# Minibinder substitutions against a putative Fis-like DNA-binding protein

A lone tyrosine stood out near one end of the binding site on the target, a putative Fis-like DNA-binding protein from Pseudomonadota. From its ring, a largely hydrophobic, helical surface ran past a cluster of charged residues to a phenylalanine. All structures and binding effects described here were computed, and none was measured.

Target sequence: MTPATKAKKSAPKNERRRDPLASSVRVSLERYLSDLDGHSPDNLYQMVLEEIERPLFEIVMQFTGGNQSKAAEMLGINRGTLRKKLGQHNIG

Starting binder sequence: DQEALEAEAGPIEAEIEEAGGNGREAMILVVYKHIFRLNIRIFTLKILHDAASGDSEDDRKMRRILRSQLRRARKVRARLNVRLAALKAQ

The two are predicted to dock like this:
Amino acid sequence: MTPATKAKKSAPKNERRRDPLASSVRVSLERYLSDLDGHSPDNLYQMVLEEIERPLFEIVMQFTGGNQSKAAEMLGINRGTLRKKLGQHNIG
Amino acid sequence: DQEALEAEAGPIEAEIEEAGGNGREAMILVVYKHIFRLNIRIFTLKILHDAASGDSEDDRKMRRILRSQLRRARKVRARLNVRLAALKAQ
């Protein structure tokens, strides 16, 4: 019987406990808008969406061995939407 | 590994150079954009890595892939920070 009950194995990183995803995106966005110093960002919504979607779709497709039907089910989107997104991200 | 890094960094560098036709500030704005994009990608990859927390072979494989992607994204970001500092210095 393994003593895998050590907190080290499953302890969430401090960043997750203090800095949830929404907060991390907010901090990065506030920094970016500040760096722009009054210039307007272009396509901000799509830019953020793409950077989140790419790793999400990549790992789910790898997990399912390329099975788009299973991946769409796991993601909670229809297959047609997934197929379009995969093409947009050039994910095979 | 190095090829994948250059495949990711190359288009970004080309975009920076094209912006140079409109001056150094335009180049800086392109660099800010890509650092922001990489920050969001790195946060997402960290969360996915932590979510794959089990001891299964699938979880270990996912963490290995995610760590490789994290390393590459961080290297591209580091290059952009160096480029940014150089652009701001002149």

The binder's second helix supplied most of the starting interface. Its F36 sat among target S28, L29, Y32, L44, M47 and V48, while its R37 and R41 formed salt bridges with target glutamates. The third helix lay against target I59, Q62 and F63. Each mutant was made from, and compared with, the best design up to that point, called the parent.

## 1. L48→V/D58→R

The mutant carrying L48→V/D58→R ranked about the same as the starting design, which remained the parent. On the second helix, binder L48 had rested against target P55 and L56, whereas the shorter valine only grazed target I59. On the third helix, position 58 stayed against target F63 despite the charge reversal.

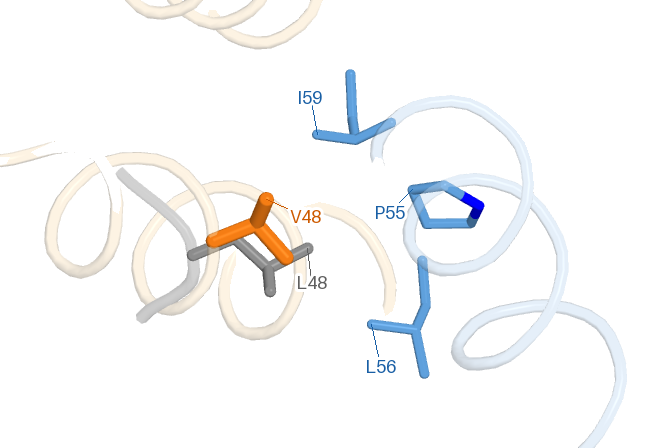
Binder L48→V near target P55, L56 and I59, with the old side chain in gray, the new one in orange and target residues in blue. Each close-up shows one of several predicted models, with close polar atoms joined by dashes; the description keeps to bonds found in a majority of the models.

## 2. Q69→H

With Q69→H, predicted binding was stronger, and this mutant became the parent. The glutamine, on the binder's third helix, had only brushed target P55 and E58. Histidine settled against target I59 and formed a hydrogen bond with target Q62. Its ring offers both a flat packing face and polar nitrogens, which probably suited a spot where hydrophobic and polar residues met.

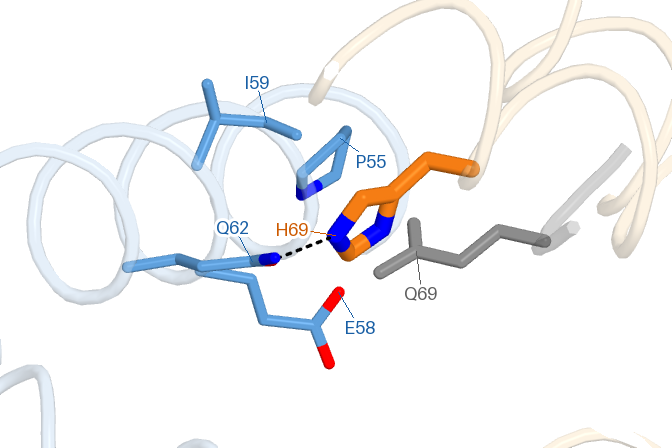
Binder Q69→H with target P55, E58, I59 and Q62.

## 3. L66→Y

The predicted effect of L66→Y was negative, so the leucine was kept. Both side chains reached target I59 from the third helix, but with tyrosine present, binder M62 lost its own contact with that residue. The bulky ring may have disturbed the packing of its neighbor.

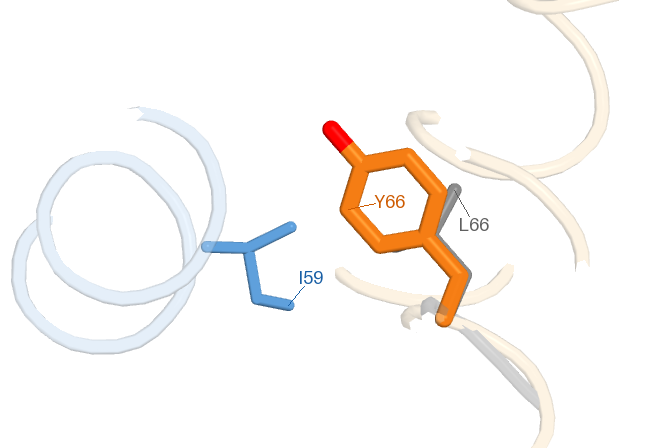
Binder L66→Y beside target I59.

## 4. R37→E/F43→I

Together, R37→E/F43→I left the ranking essentially unchanged, and neither was retained. Glutamate at binder position 37 still lay against target M47 and E51, but it gave up the salt bridges to target E50 and E51 and put a negative charge near the latter. Isoleucine at position 43 touched target S24 and V25, as phenylalanine had. The contacts did not explain why the less favorable charges carried no net cost.

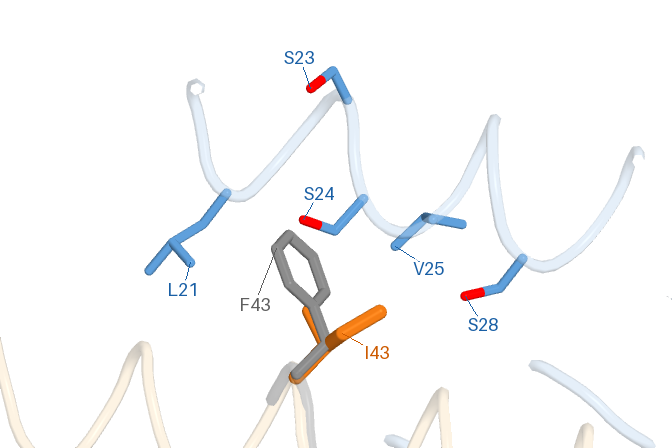
Binder F43→I with target L21, S24, V25 and S28.

## 5. F43→A

F43→A ranked better and was carried forward. Where the phenylalanine had leaned from the second helix onto target S24 and V25, alanine made only glancing contact with target L21 and S24. Nearby, however, binder I40 gained a contact with target I52. Removing bulk may have let the helix seat more closely, something the still sizeable isoleucine of the previous mutant might not have allowed.

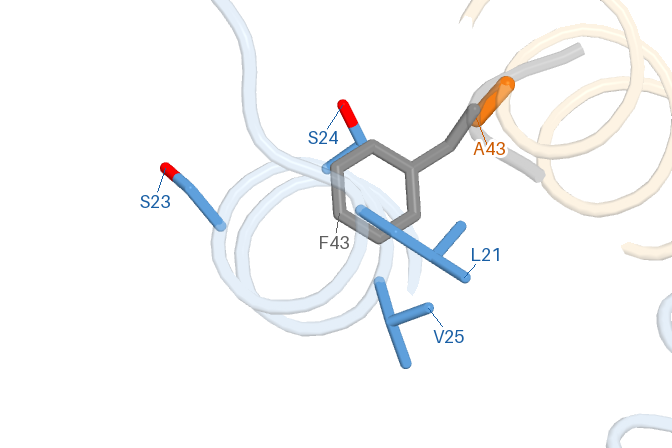
Binder F43→A near target L21, S23, S24 and V25.

## 6. I47→A/L66→I

The pair I47→A/L66→I had a positive predicted effect, and both substitutions entered the parent. On the second helix, alanine kept the isoleucine's contact with target L21 but no longer reached target P20. On the third, position 66 stayed against target I59, while binder L45 lost touch with that residue. A better fit from the trimmed or reshaped side chain was plausible, but the contacts showed no clear gain, and neither substitution could be credited alone.

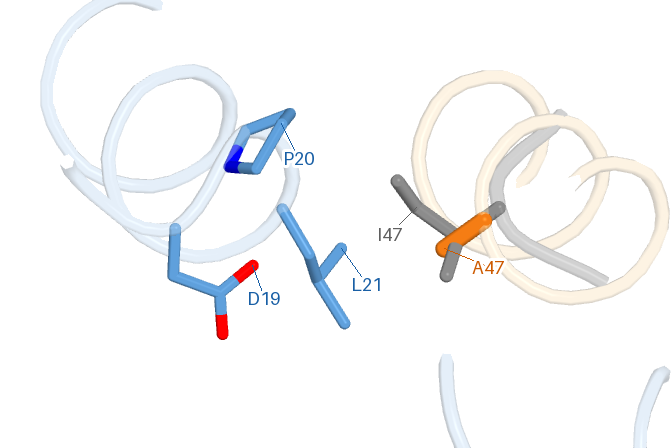
Binder I47→A with target D19, P20 and L21.

## 7. R41→E

Predicted binding held steady with R41→E, and the parent was unchanged. Binder R41 had formed a salt bridge with target E51 while sitting near the positive target R54. Glutamate reversed the arrangement, pairing with target R54 but approaching the negative target E51 and E58. Either charge thus met both attraction and repulsion, which may explain the tie. Elsewhere, binder F36 picked up target M47, and binder R37 and R72 came close to the like-charged target R54.

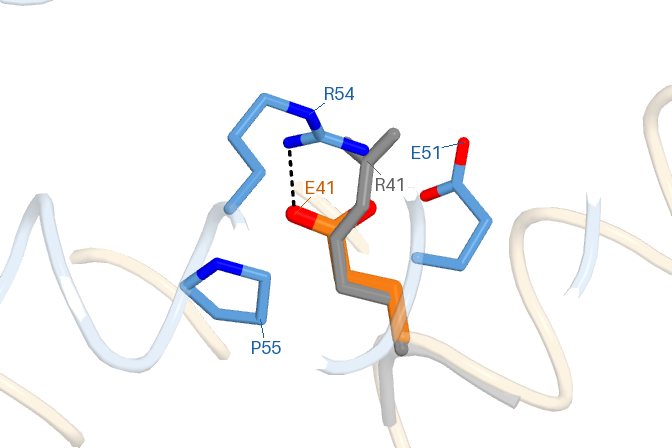
Binder R41→E among target E51, R54 and P55.

## 8. L29→S

L29→S was neutral in its predicted effect and was set aside. Binder L29, early in the second helix, had rested on H39 in a target loop, while the small, polar serine merely skimmed target L36. Binder F36 again reached target M47, and binder R37 neared target R54. The leucine's contact at this edge of the site seemed to contribute little.

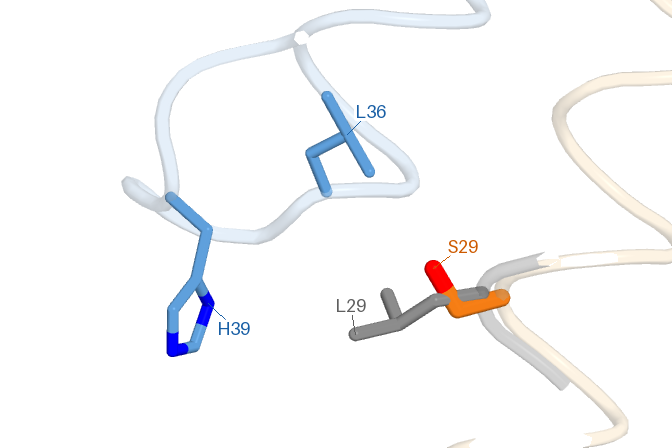
Binder L29→S near target L36 and H39.

## 9. L5→E/K33→R

The L5→E/K33→R mutant ranked level with the parent and did not replace it. Position 5, on the binder's first helix, had no lasting contact with the target in either form. Arginine at position 33 lay against target Y32 and M47 just as lysine had, consistent with both offering a long stem for packing. Binder R37 also came near the like charge of target R54.

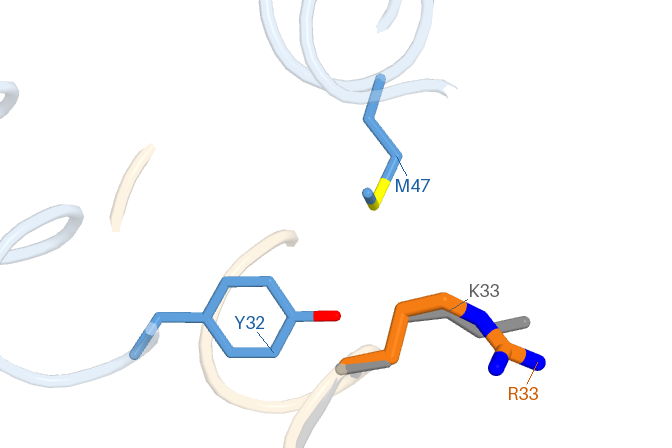
Binder K33→R with target Y32 and M47.

## 10. T44→F

T44→F made no appreciable difference to predicted binding, so threonine stayed. From the second helix, phenylalanine kept the contacts with target I52 and P55 and added target L56, while binder F36 gained target M47. In exchange, binder L45 lost target P55 and binder L48 lost target L56. The larger side chain appeared to redistribute the packing without improving it.

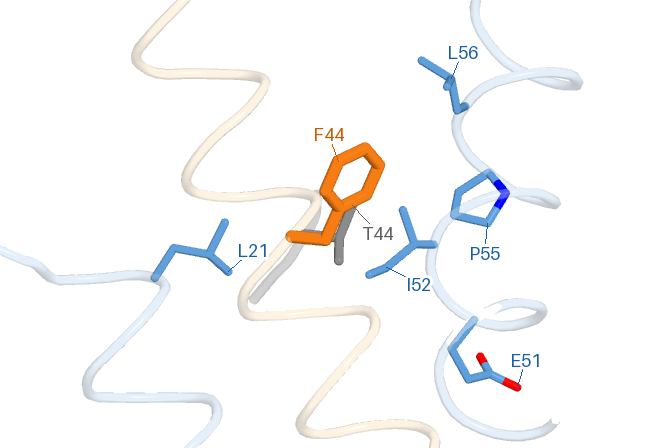
Binder T44→F among target L21, E51, I52, P55 and L56.

## 11. L29→R/T44→S

With L29→R/T44→S, the ranking was about the same, and the parent stood. Arginine at binder position 29 lay along target L36 and H39 and hydrogen-bonded to the histidine. Serine at position 44, lacking threonine's methyl group, held on to target I52 but lost target P55. A gain and a loss may have cancelled, or both may have been minor.

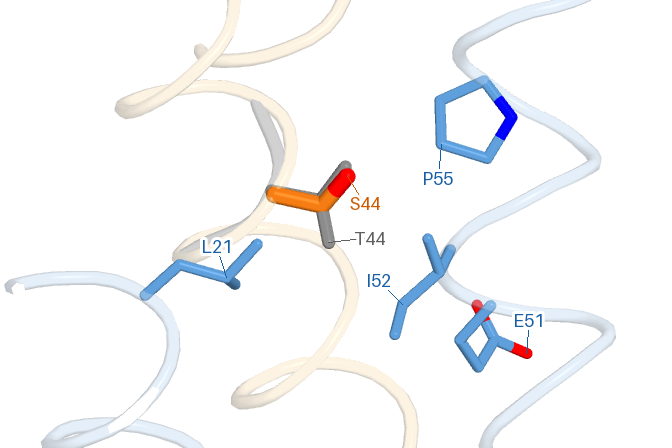
Binder T44→S near target L21, E51, I52 and P55.

## 12. E8→Q/R41→K

The predicted effect of E8→Q/R41→K was negligible, and neither substitution was kept. On the binder's first helix, E8 had just reached target R54, whereas glutamine made no consistent contact. Lysine at position 41 lost the salt bridge and only brushed target E51 and P55, while binder F36 gained target M47. This again suggested that the bridge from position 41 to target E51 was dispensable.

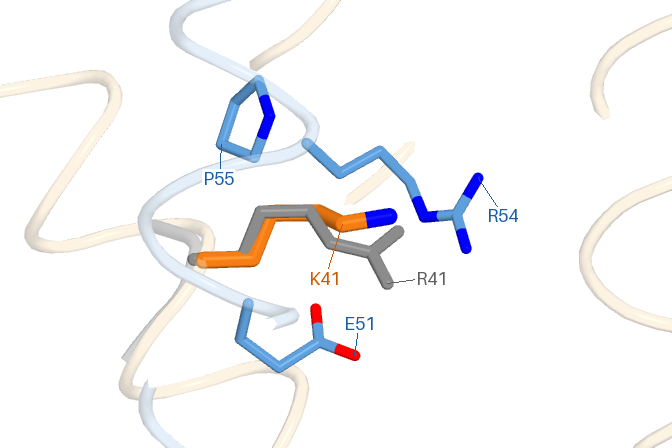
Binder R41→K with target E51, R54 and P55.

## 13. L29→V/R41→W

Predicted binding was weaker for L29→V/R41→W, and the mutant was dropped. Valine at binder position 29 made only faint contact with target L36 and H39. Tryptophan at position 41 lay on target R54 and P55, with no bridge to target E51. Binder R37 lost its bridge to target E50 and approached target R54, although binder F36 and L45 gained contacts with target M47 and I59, respectively.

Since position 29 had tolerated serine and arginine, and position 41 other flexible, charged residues, a bulky ring in the charged patch seemed the likelier cause. Neither substitution was tested alone, however.

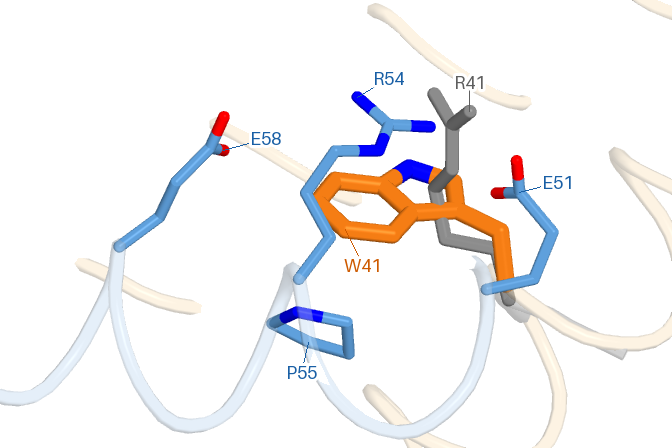
Binder R41→W among target E51, R54, P55 and E58.

## 14. E25→Q

E25→Q ranked alongside the parent and was not adopted. Glutamate and glutamine, which are similar in shape, both grazed target H39 from the binder's second helix. The charge apparently mattered little at so marginal a contact.

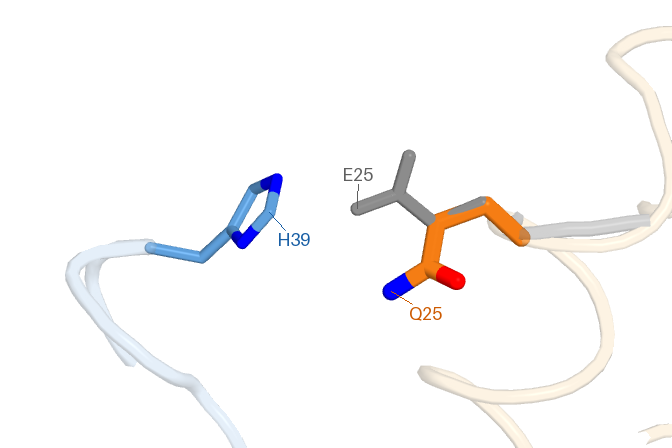
Binder E25→Q beside target H39.

## 15. E25→Q/K61→R

The combination E25→Q/K61→R left predicted binding much as it was, and the parent was retained. This time binder Q25 had no stable contact with the target. On the third helix, arginine at position 61 reproduced the lysine's role, lying against target F63 and hydrogen-bonding to its backbone. Either long hydrogen-bond donor seemed to serve.

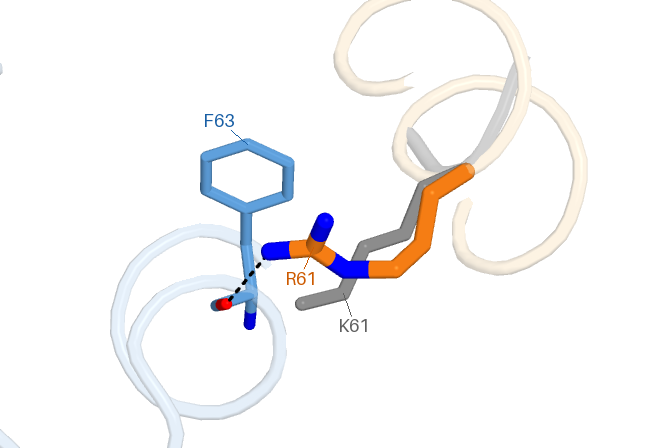
Binder K61→R beside target F63.

## 16. D58→M

For D58→M, the predicted effect was neutral, and aspartate remained. Both side chains touched target F63 from the binder's third helix. Methionine might seem the more natural partner for an aromatic ring, but this result and the earlier arginine mutant suggested that the position had little chemical preference.

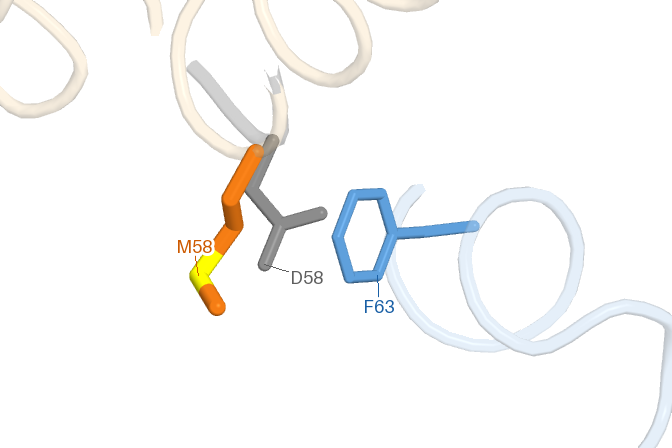
Binder D58→M next to target F63.

## The final design and what the target favored

The best design was mutant 6, which carried F43→A/I47→A/L66→I/Q69→H relative to the start. It ranked far better than the starting design, and its interface was predicted with confidence.

Final binder sequence: DQEALEAEAGPIEAEIEEAGGNGREAMILVVYKHIFRLNIRIATLKALHDAASGDSEDDRKMRRIIRSHLRRARKVRARLNVRLAALKAQ

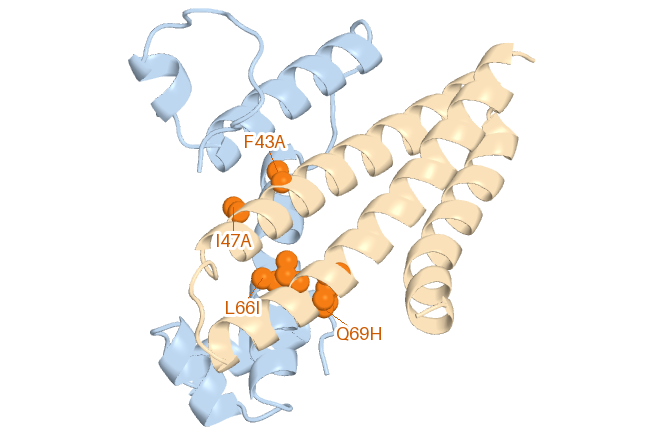
The whole final complex, with the target in pale blue, the binder in pale orange and the side chains that differ from the start as orange spheres.

The predictions favored a largely hydrophobic face spread over two binder helices. On the second helix, aromatic F36 sat among target S28, L29, Y32, L44 and V48, flanked by binder Y32 and K33, and aliphatic I40 met target V25, E51 and I52. Binder F36 and I40 were never varied, so their importance was inferred from contacts alone. Binder T44, L45 and L48 continued this face across target I52, P55 and L56. Alanine was preferred at position 43, and it was part of a favorable pair at position 47.

On the third helix, the favored arrangement surrounded target I59 with nonaromatic hydrophobic side chains at binder positions 62, 65 and 66. Histidine at 69 added packing and a hydrogen bond to target Q62, and either lysine or arginine at 61 bonded to the backbone of target F63.

Opposite the target's charged patch, flexible charged residues suited binder positions 37 and 41, although no particular salt bridge appeared essential. Binder positions 25, 29 and 58, at the edges, were permissive. What the predictions tended to disfavor was aromatic bulk at certain positions: phenylalanine at 43, tyrosine at 66 and, less certainly, tryptophan at 41.